# Redesigning a minibinder against a bacterial TfoX N-terminal domain

The starting design was a 64-residue minibinder, modelled with its second helix lying across the strands and loops of a bacterial TfoX N-terminal domain-containing protein. All structures and binding effects here are computed estimates that only experiments could confirm.

Target sequence: MKRRKGCTEQKMFGGVCFMINGNMCVGPWKGSLIVRLAKEDHEKTQSLPHAKPMDITGRVMKGWARIEPAGISDDDDLKTWIDRAAKHARSLPAK

Starting binder: SRERMRRLRRLMRRLMAGYKVTEKIKKIVKGNRRAVRELEELEMKMKKAYYAAAMELAEAEEEQ

Predicted complex (target, then binder):
Amino acid sequence: MKRRKGCTEQKMFGGVCFMINGNMCVGPWKGSLIVRLAKEDHEKTQSLPHAKPMDITGRVMKGWARIEPAGISDDDDLKTWIDRAAKHARSLPAK
Amino acid sequence: SRERMRRLRRLMRRLMAGYKVTEKIKKIVKGNRRAVRELEELEMKMKKAYYAAAMELAEAEEEQ
């Protein structure tokens, strides 16, 4: 992910976990991509192909999604997900 | 609350620090497959906890 204003790249867990203005944007998890999106868009996001609930803690976290590998194997699809998450992260108050 | 958010941020920093330590240890013991495997399992648990804390932090921020 290319450096953007307010964006920090935090490499951890063998992958890249992008932060924008101190807010998490995307992160890798077992071949999937974790994305943070608006809570009010949760149901809309879950209607998109390959988007699954982010529930690794035993409960569904509204706004967060886990994008399966098939949904990010195409570079354009990956970019689309990252851009969506970045737009949301830039809309949040800086930390 | 602000106190909960501070605690979650501190937890995330501590998990990141622990992950960095385990990465260094893996390099030192890389010829010992059992030790490397155990460290990788620990790293997976720390990664899971880190994401859980990040999600809880996001919820606390939205409650403010």

On helix 2, binder Y51 nestled among target M24, G27, P28, W29 and I34, while acidic residues farther along paired with target K39, R59 and K95. Helix 1 reached target M12, F13 and G14 through binder M16 and Y19. Every swap below was made in the binder.

1. The first mutant combined M44F and Y51S. Binder M44 had rested on target W29 and K30, and Y51 had supplemented its packing with a hydrogen bond to the target P28 backbone. The pair was a predicted loss for binding. No reliable pose emerged, so the new contacts were unknown. Removing the well-surrounded tyrosine ring was a plausible cause, though neither swap was tested alone.

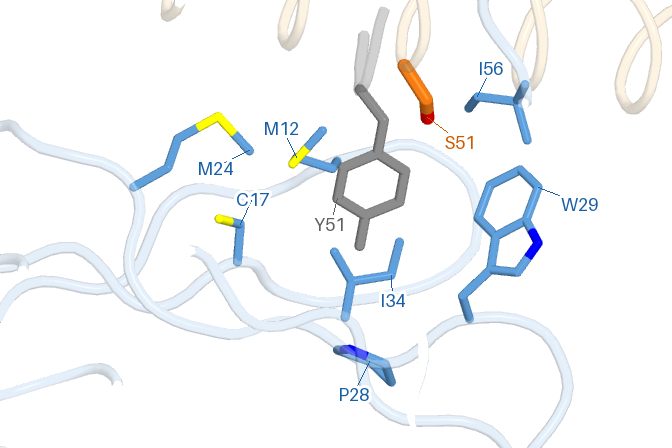
Y51S near target M24, P28, W29 and I34, with the old side chain gray, the new one orange and target residues blue. These views use one predicted model apiece and draw its polar contacts as dashes; a bond that most other predictions lack is treated as absent in the text.

2. Next came M44I, A54Y, E59Y and E61Q. Binder M44 had touched target W29 and K30, A54 had grazed target M24 and W64, and the glutamates had paired with target R59 and K95. The set seemed binding-neutral in the prediction. Binder Y54 packed against target M24 and W64, and Y59 and Q61 made hydrogen bonds, but both salt bridges disappeared and I44 lost target W29. Gains and losses may have cancelled.

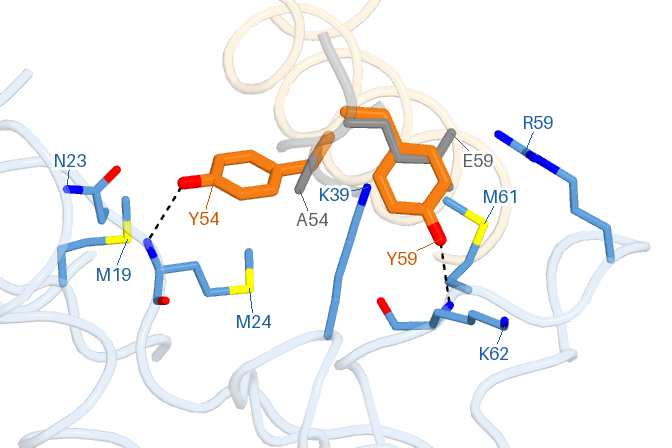
E59Y and A54Y with target M24, K39, R59, M61 and K62.

3. Y50V and E61W replaced a ring lying against target M12 and F13 and a glutamate paired with target K95. They left the predicted hold far looser than that of the running best, still the starting design. The mutant could not be placed with confidence; lost aromatic packing, the lost charge pair or both may have been responsible.

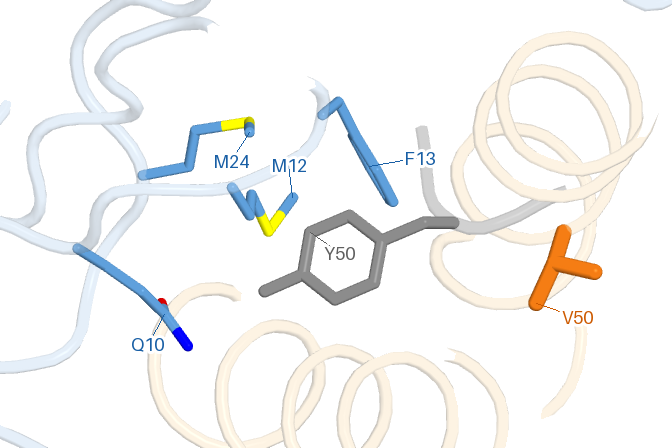
Y50V laid onto the earlier design's pose, beside target M12, F13 and M24.

4. K47M was paired with A54Y. Binder K47 had lain against target F13 and W29 and hydrogen-bonded to the F13 backbone, while A54 had scarcely reached target M24 and W64. The result was a large predicted gain, and the mutant became the running best. Binder M47 kept both aromatic neighbours, which probably suited an uncharged chain. Y54 packed against target M24 and W64 and hydrogen-bonded to the target's M24 backbone and K95. The credit could not be divided between the swaps.

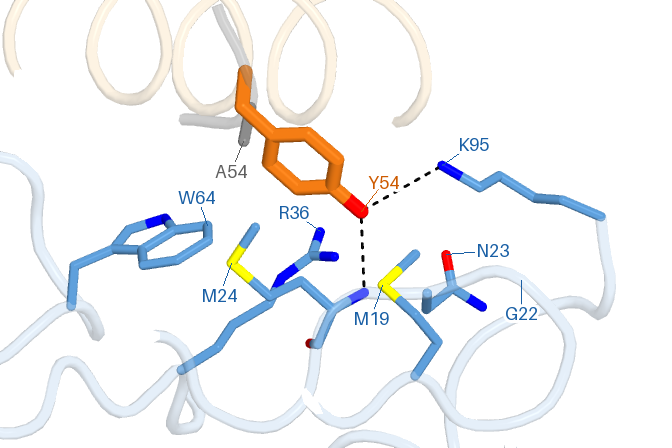
A54Y with target M24, W64 and K95.

5. M44D alone changed a methionine that now touched only target K30. It appeared neutral for predicted binding and was not kept. The aspartate formed a salt bridge with that lysine, while binder Y54 lost its hydrogen bond to target K95, perhaps an even trade.

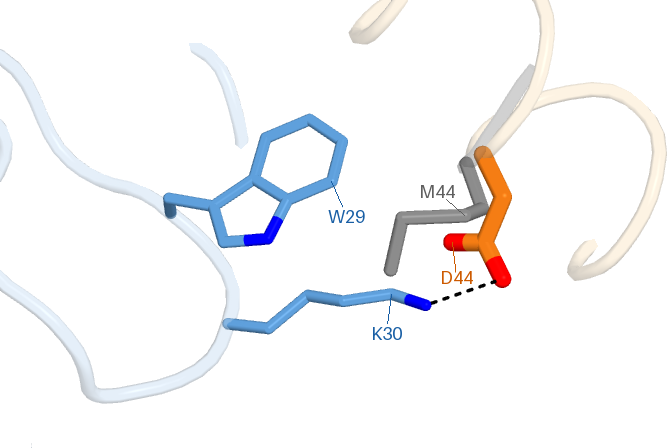
M44D beside target W29 and K30.

6. M55I and E62R altered a methionine touching target M54, M61 and W64 and a glutamate paired with target K39. The modelled hold was looser than in the running best. Binder I55 lost target M54, R62 put a positive charge beside target K39, and binder E59 lost its contacts with target R59 and M61. Repulsion was a likely contributor, although the branched isoleucine may also have fitted poorly.

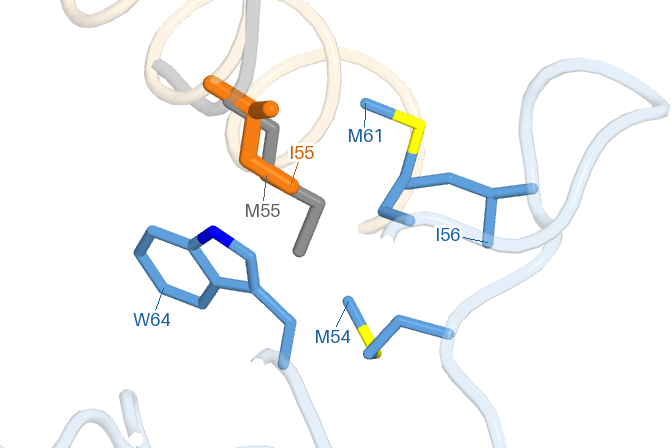
M55I among target M54, I56, M61 and W64.

7. E23R and E61K reversed two charges. Binder E23 had only brushed target G14, whereas E61 had formed a salt bridge with target K95. Together they were a large loss for predicted binding. Binder R23 found no lasting partner, K61 lay against target K95 without a charge pair, and Y54 lost its hydrogen bond to that lysine. Placing like charges together probably contributed.

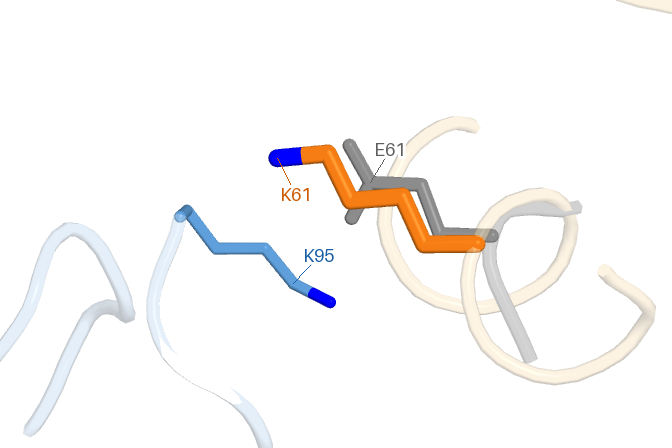
E61K beside target K95.

8. This mutant carried Y19A, A52I, A58S and E59Q. Binder Y19 had touched target F13, A52 had skimmed target I56 and T57, A58 had skimmed target R36, and E59 had paired with target R59. The combination seemed to hurt computed binding. Binder I52 packed more fully and A19 still reached target F13, but S58 and Q59 made only glancing contacts. The lost salt bridge or the smaller side chain at position 19 may have outweighed the added packing.

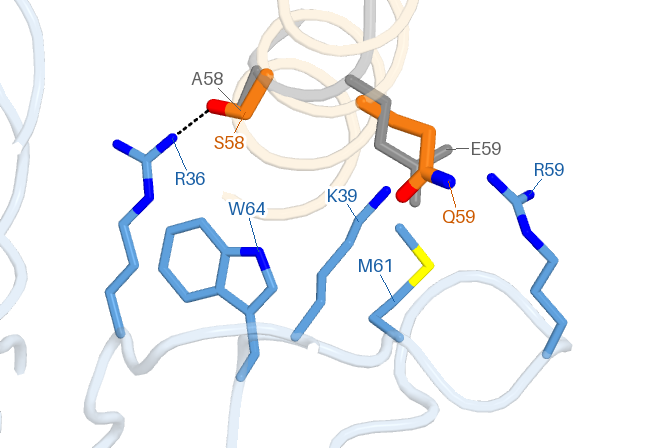
E59Q and A58S with target R36, K39, R59, M61 and W64.

9. R4E and K24E, both off the interface, accompanied Y54D and M55I. Binder Y54 had engaged target M24, W64 and K95, and M55 had touched target M54, M61 and W64. The swaps left the predicted grip far looser. Binder I55 kept those neighbours, but D54 retained only target W64, and E56 lost its salt bridge to target R59. A short, charged side chain was probably a poor substitute for a ring on this largely nonpolar patch.

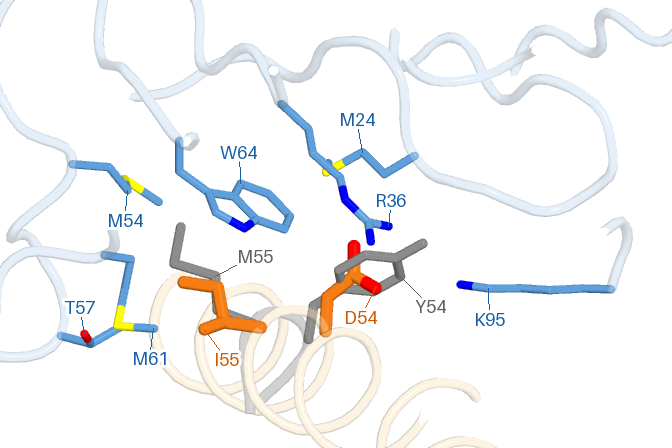
Y54D and M55I with target M24, M54, M61, W64 and K95.

10. M16F replaced a methionine lying across target M12 and F13. This single swap was a predicted loss for binding. The ring touched target Q10 and M12 but no longer F13, although binder Y19 regained a hydrogen bond to the target F13 backbone. Flexible methionine may have followed this surface better than a rigid ring could.

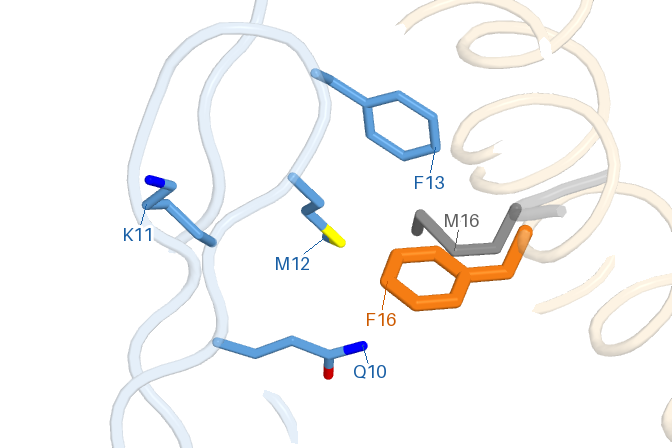
M16F near target Q10, M12 and F13.

11. G18A, K20D, M44D and A58E came together. Binder G18 and K20 had no lasting target contacts, M44 had touched target K30, and A58 had just reached target R36. The set seemed to help predicted binding and was carried forward as the running best. Binder D44 paired with target K30 and touched W29, while E58 bridged target R36 and K95. Because M44D alone had been neutral, a glutamate between two basic residues was the likeliest explanation, though it was not isolated.

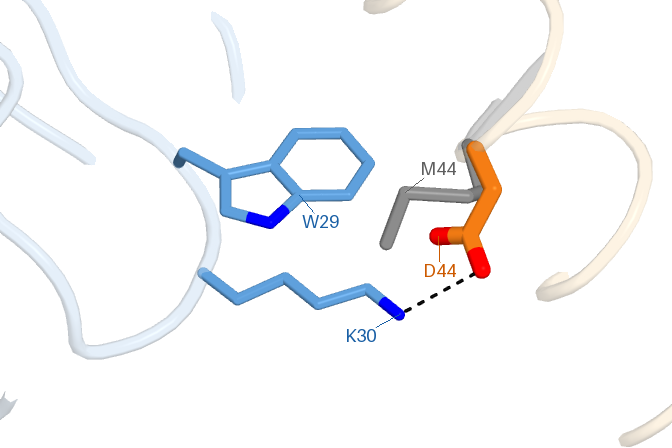
M44D with target W29 and K30.

12. R2E and E43Q changed two binder residues with no steady partner on the target. They left the computed hold about as it was, and the running best stood. Neither new side chain engaged the target, which probably explained the indifference.

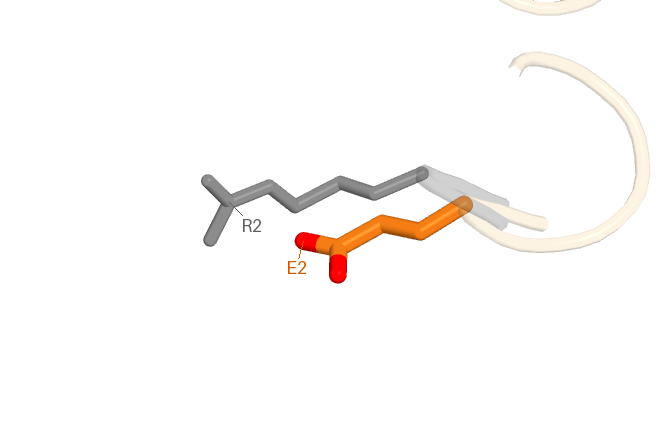
R2E, with no target residue near enough to draw.

13. L15N, M16Y, Y50F and Y54S were combined. Binder L15 had grazed target F13, M16 and Y50 had both covered target M12 and F13, and Y54 had lain against target M24 and W64. The mutant was a large predicted loss. The first three positions kept their contacts, but binder S54 lost both the packing and the backbone hydrogen bond to target M24, and E58 lost target K95. The contacts pointed toward position 54, without excluding a cost from the other swaps.

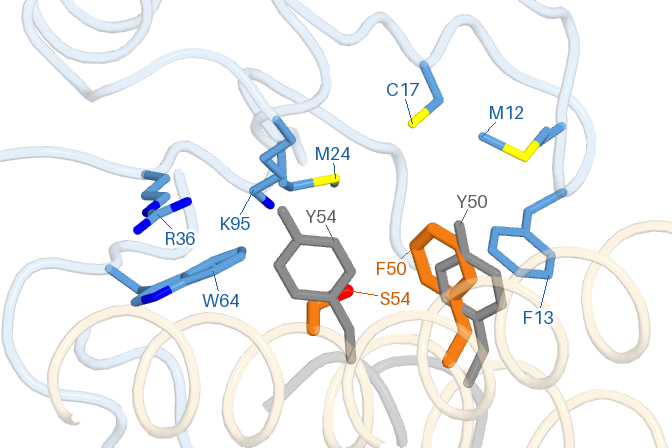
Y50F and Y54S with target M12, F13, M24 and W64.

14. L15G joined E58Q, E59R and E62W. Binder L15 and E62 had lightly touched target F13 and K39, respectively; E58 had paired with target R36 and K95, and E59 with target R59. The swaps seemed to hurt predicted binding severely, and no dependable pose was found. Stripping acids from a surface facing basic residues was a plausible cause, and glycine may also have destabilized helix 1.

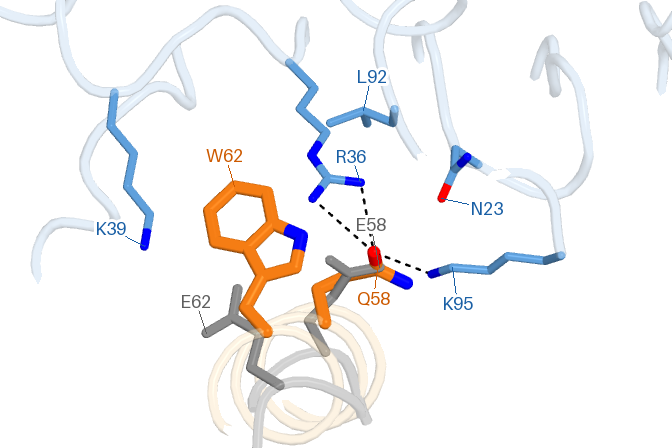
E58Q and E62W with target R36, K39 and K95.

15. M16F returned alongside Y54A. Binder M16 had touched target M12 and F13, and Y54 target M24 and W64. The pair left the modelled hold looser than in the running best. Binder F16 again lost target F13, A54 lost target M24, and E58 parted from target K95. Since M16F had been unfavorable alone, the alanine's share was uncertain.

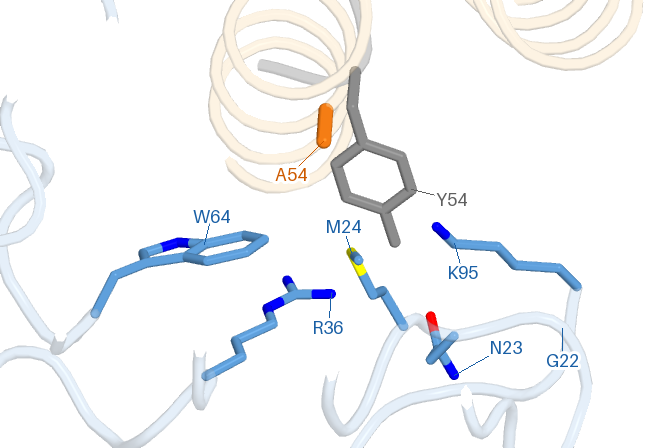
Y54A near target M24, R36, W64 and K95.

16. I25L altered a helix 1 residue that made no lasting contact with the target. It was predicted to be binding-neutral and was not retained. Leucine likewise stayed clear of the target, so this conservative swap probably disturbed little.

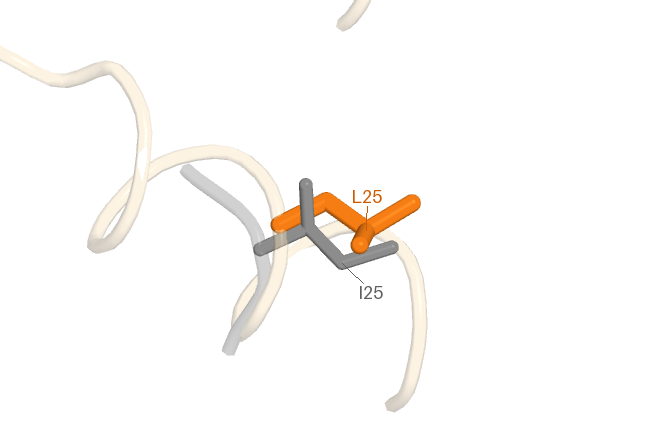
I25L, with no target residue within drawing range.

17. M55G removed a side chain that had rested on target M61 and W64. It appeared to help computed binding, and the mutant became the running best. Glycine only grazed target M61, but binder Y51 now packed against target W64, and E58 hydrogen-bonded to that tryptophan while giving up target K95. Removing bulk may have let these neighbours settle closer, though the contacts did not fully explain the gain.

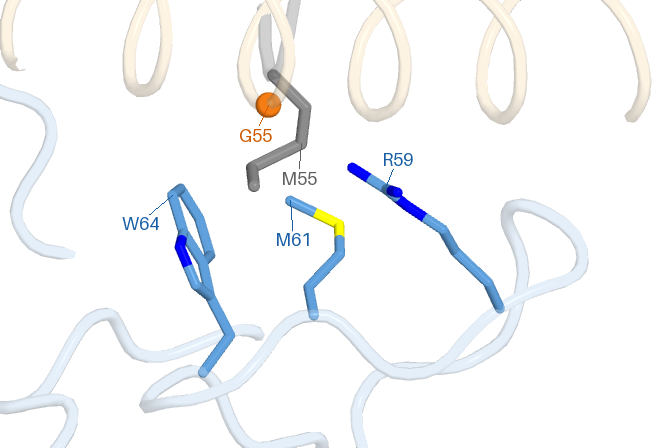
M55G beside target R59, M61 and W64.

18. Y54A was tested alone, removing the ring that lay against target M24 and W64 and hydrogen-bonded to the M24 backbone. It left the predicted hold looser. Alanine kept only target W64, and binder Y51 lost its contact with that residue. This isolated the tyrosine's value, which probably came from its combination of broad packing and a hydrogen bond.

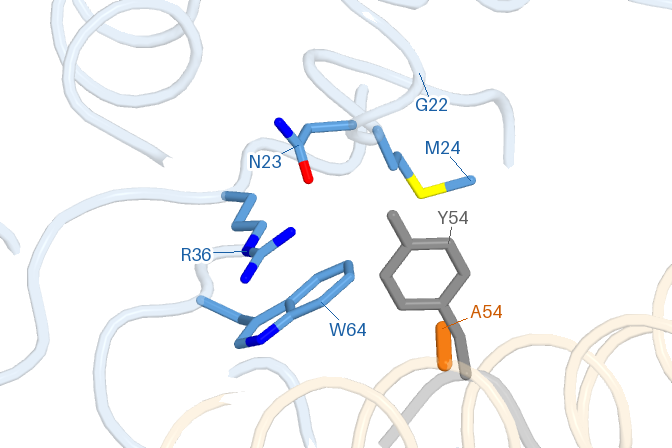
Y54A with target N23, M24, R36 and W64.

The best design overall was mutant 17, carrying G18A, K20D, M44D, K47M, A54Y, M55G and A58E. It was predicted to bind far better than the start, with a confidently modelled interface.

Final binder: SRERMRRLRRLMRRLMAAYDVTEKIKKIVKGNRRAVRELEELEDKMMKAYYAAYGELEEAEEEQ

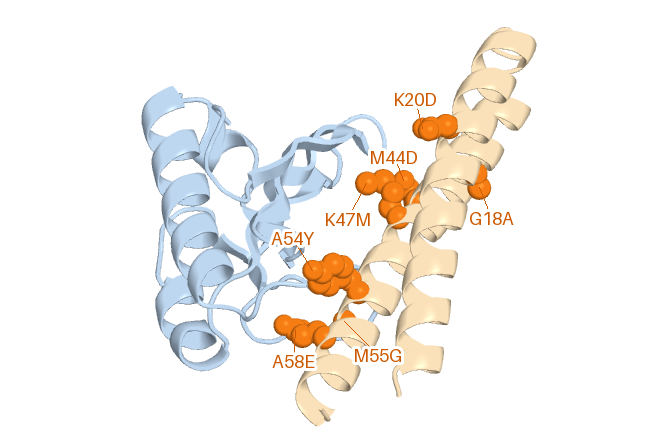
The final complex, with the target pale blue, the binder pale orange and side chains that differ from the start as orange spheres.

Against this target, the predictions favored an aromatic and nonpolar centre on helix 2. Tyrosine at binder position 54, against target M24 and W64, had the most direct support. Binder Y50 and Y51 covered the neighbouring strands and M47 met target F13 and W29, though these positions were changed only in combinations. On helix 1, methionine was preferred to phenylalanine at 16, and Y19 bonded to the target F13 backbone. At binder position 55, glycine was favored over methionine despite touching less.

Around that centre, the predictions favored acids facing the target's basic residues: binder E58 by target R36, E59 by target R59, E61 by target K95 and E62 by target K39. Binder D44 paired with target K30 but brought no benefit alone, and swaps confined to positions off the interface changed little. The changes to avoid were small replacements for the central tyrosines and positive charges at binder positions 59, 61 and 62.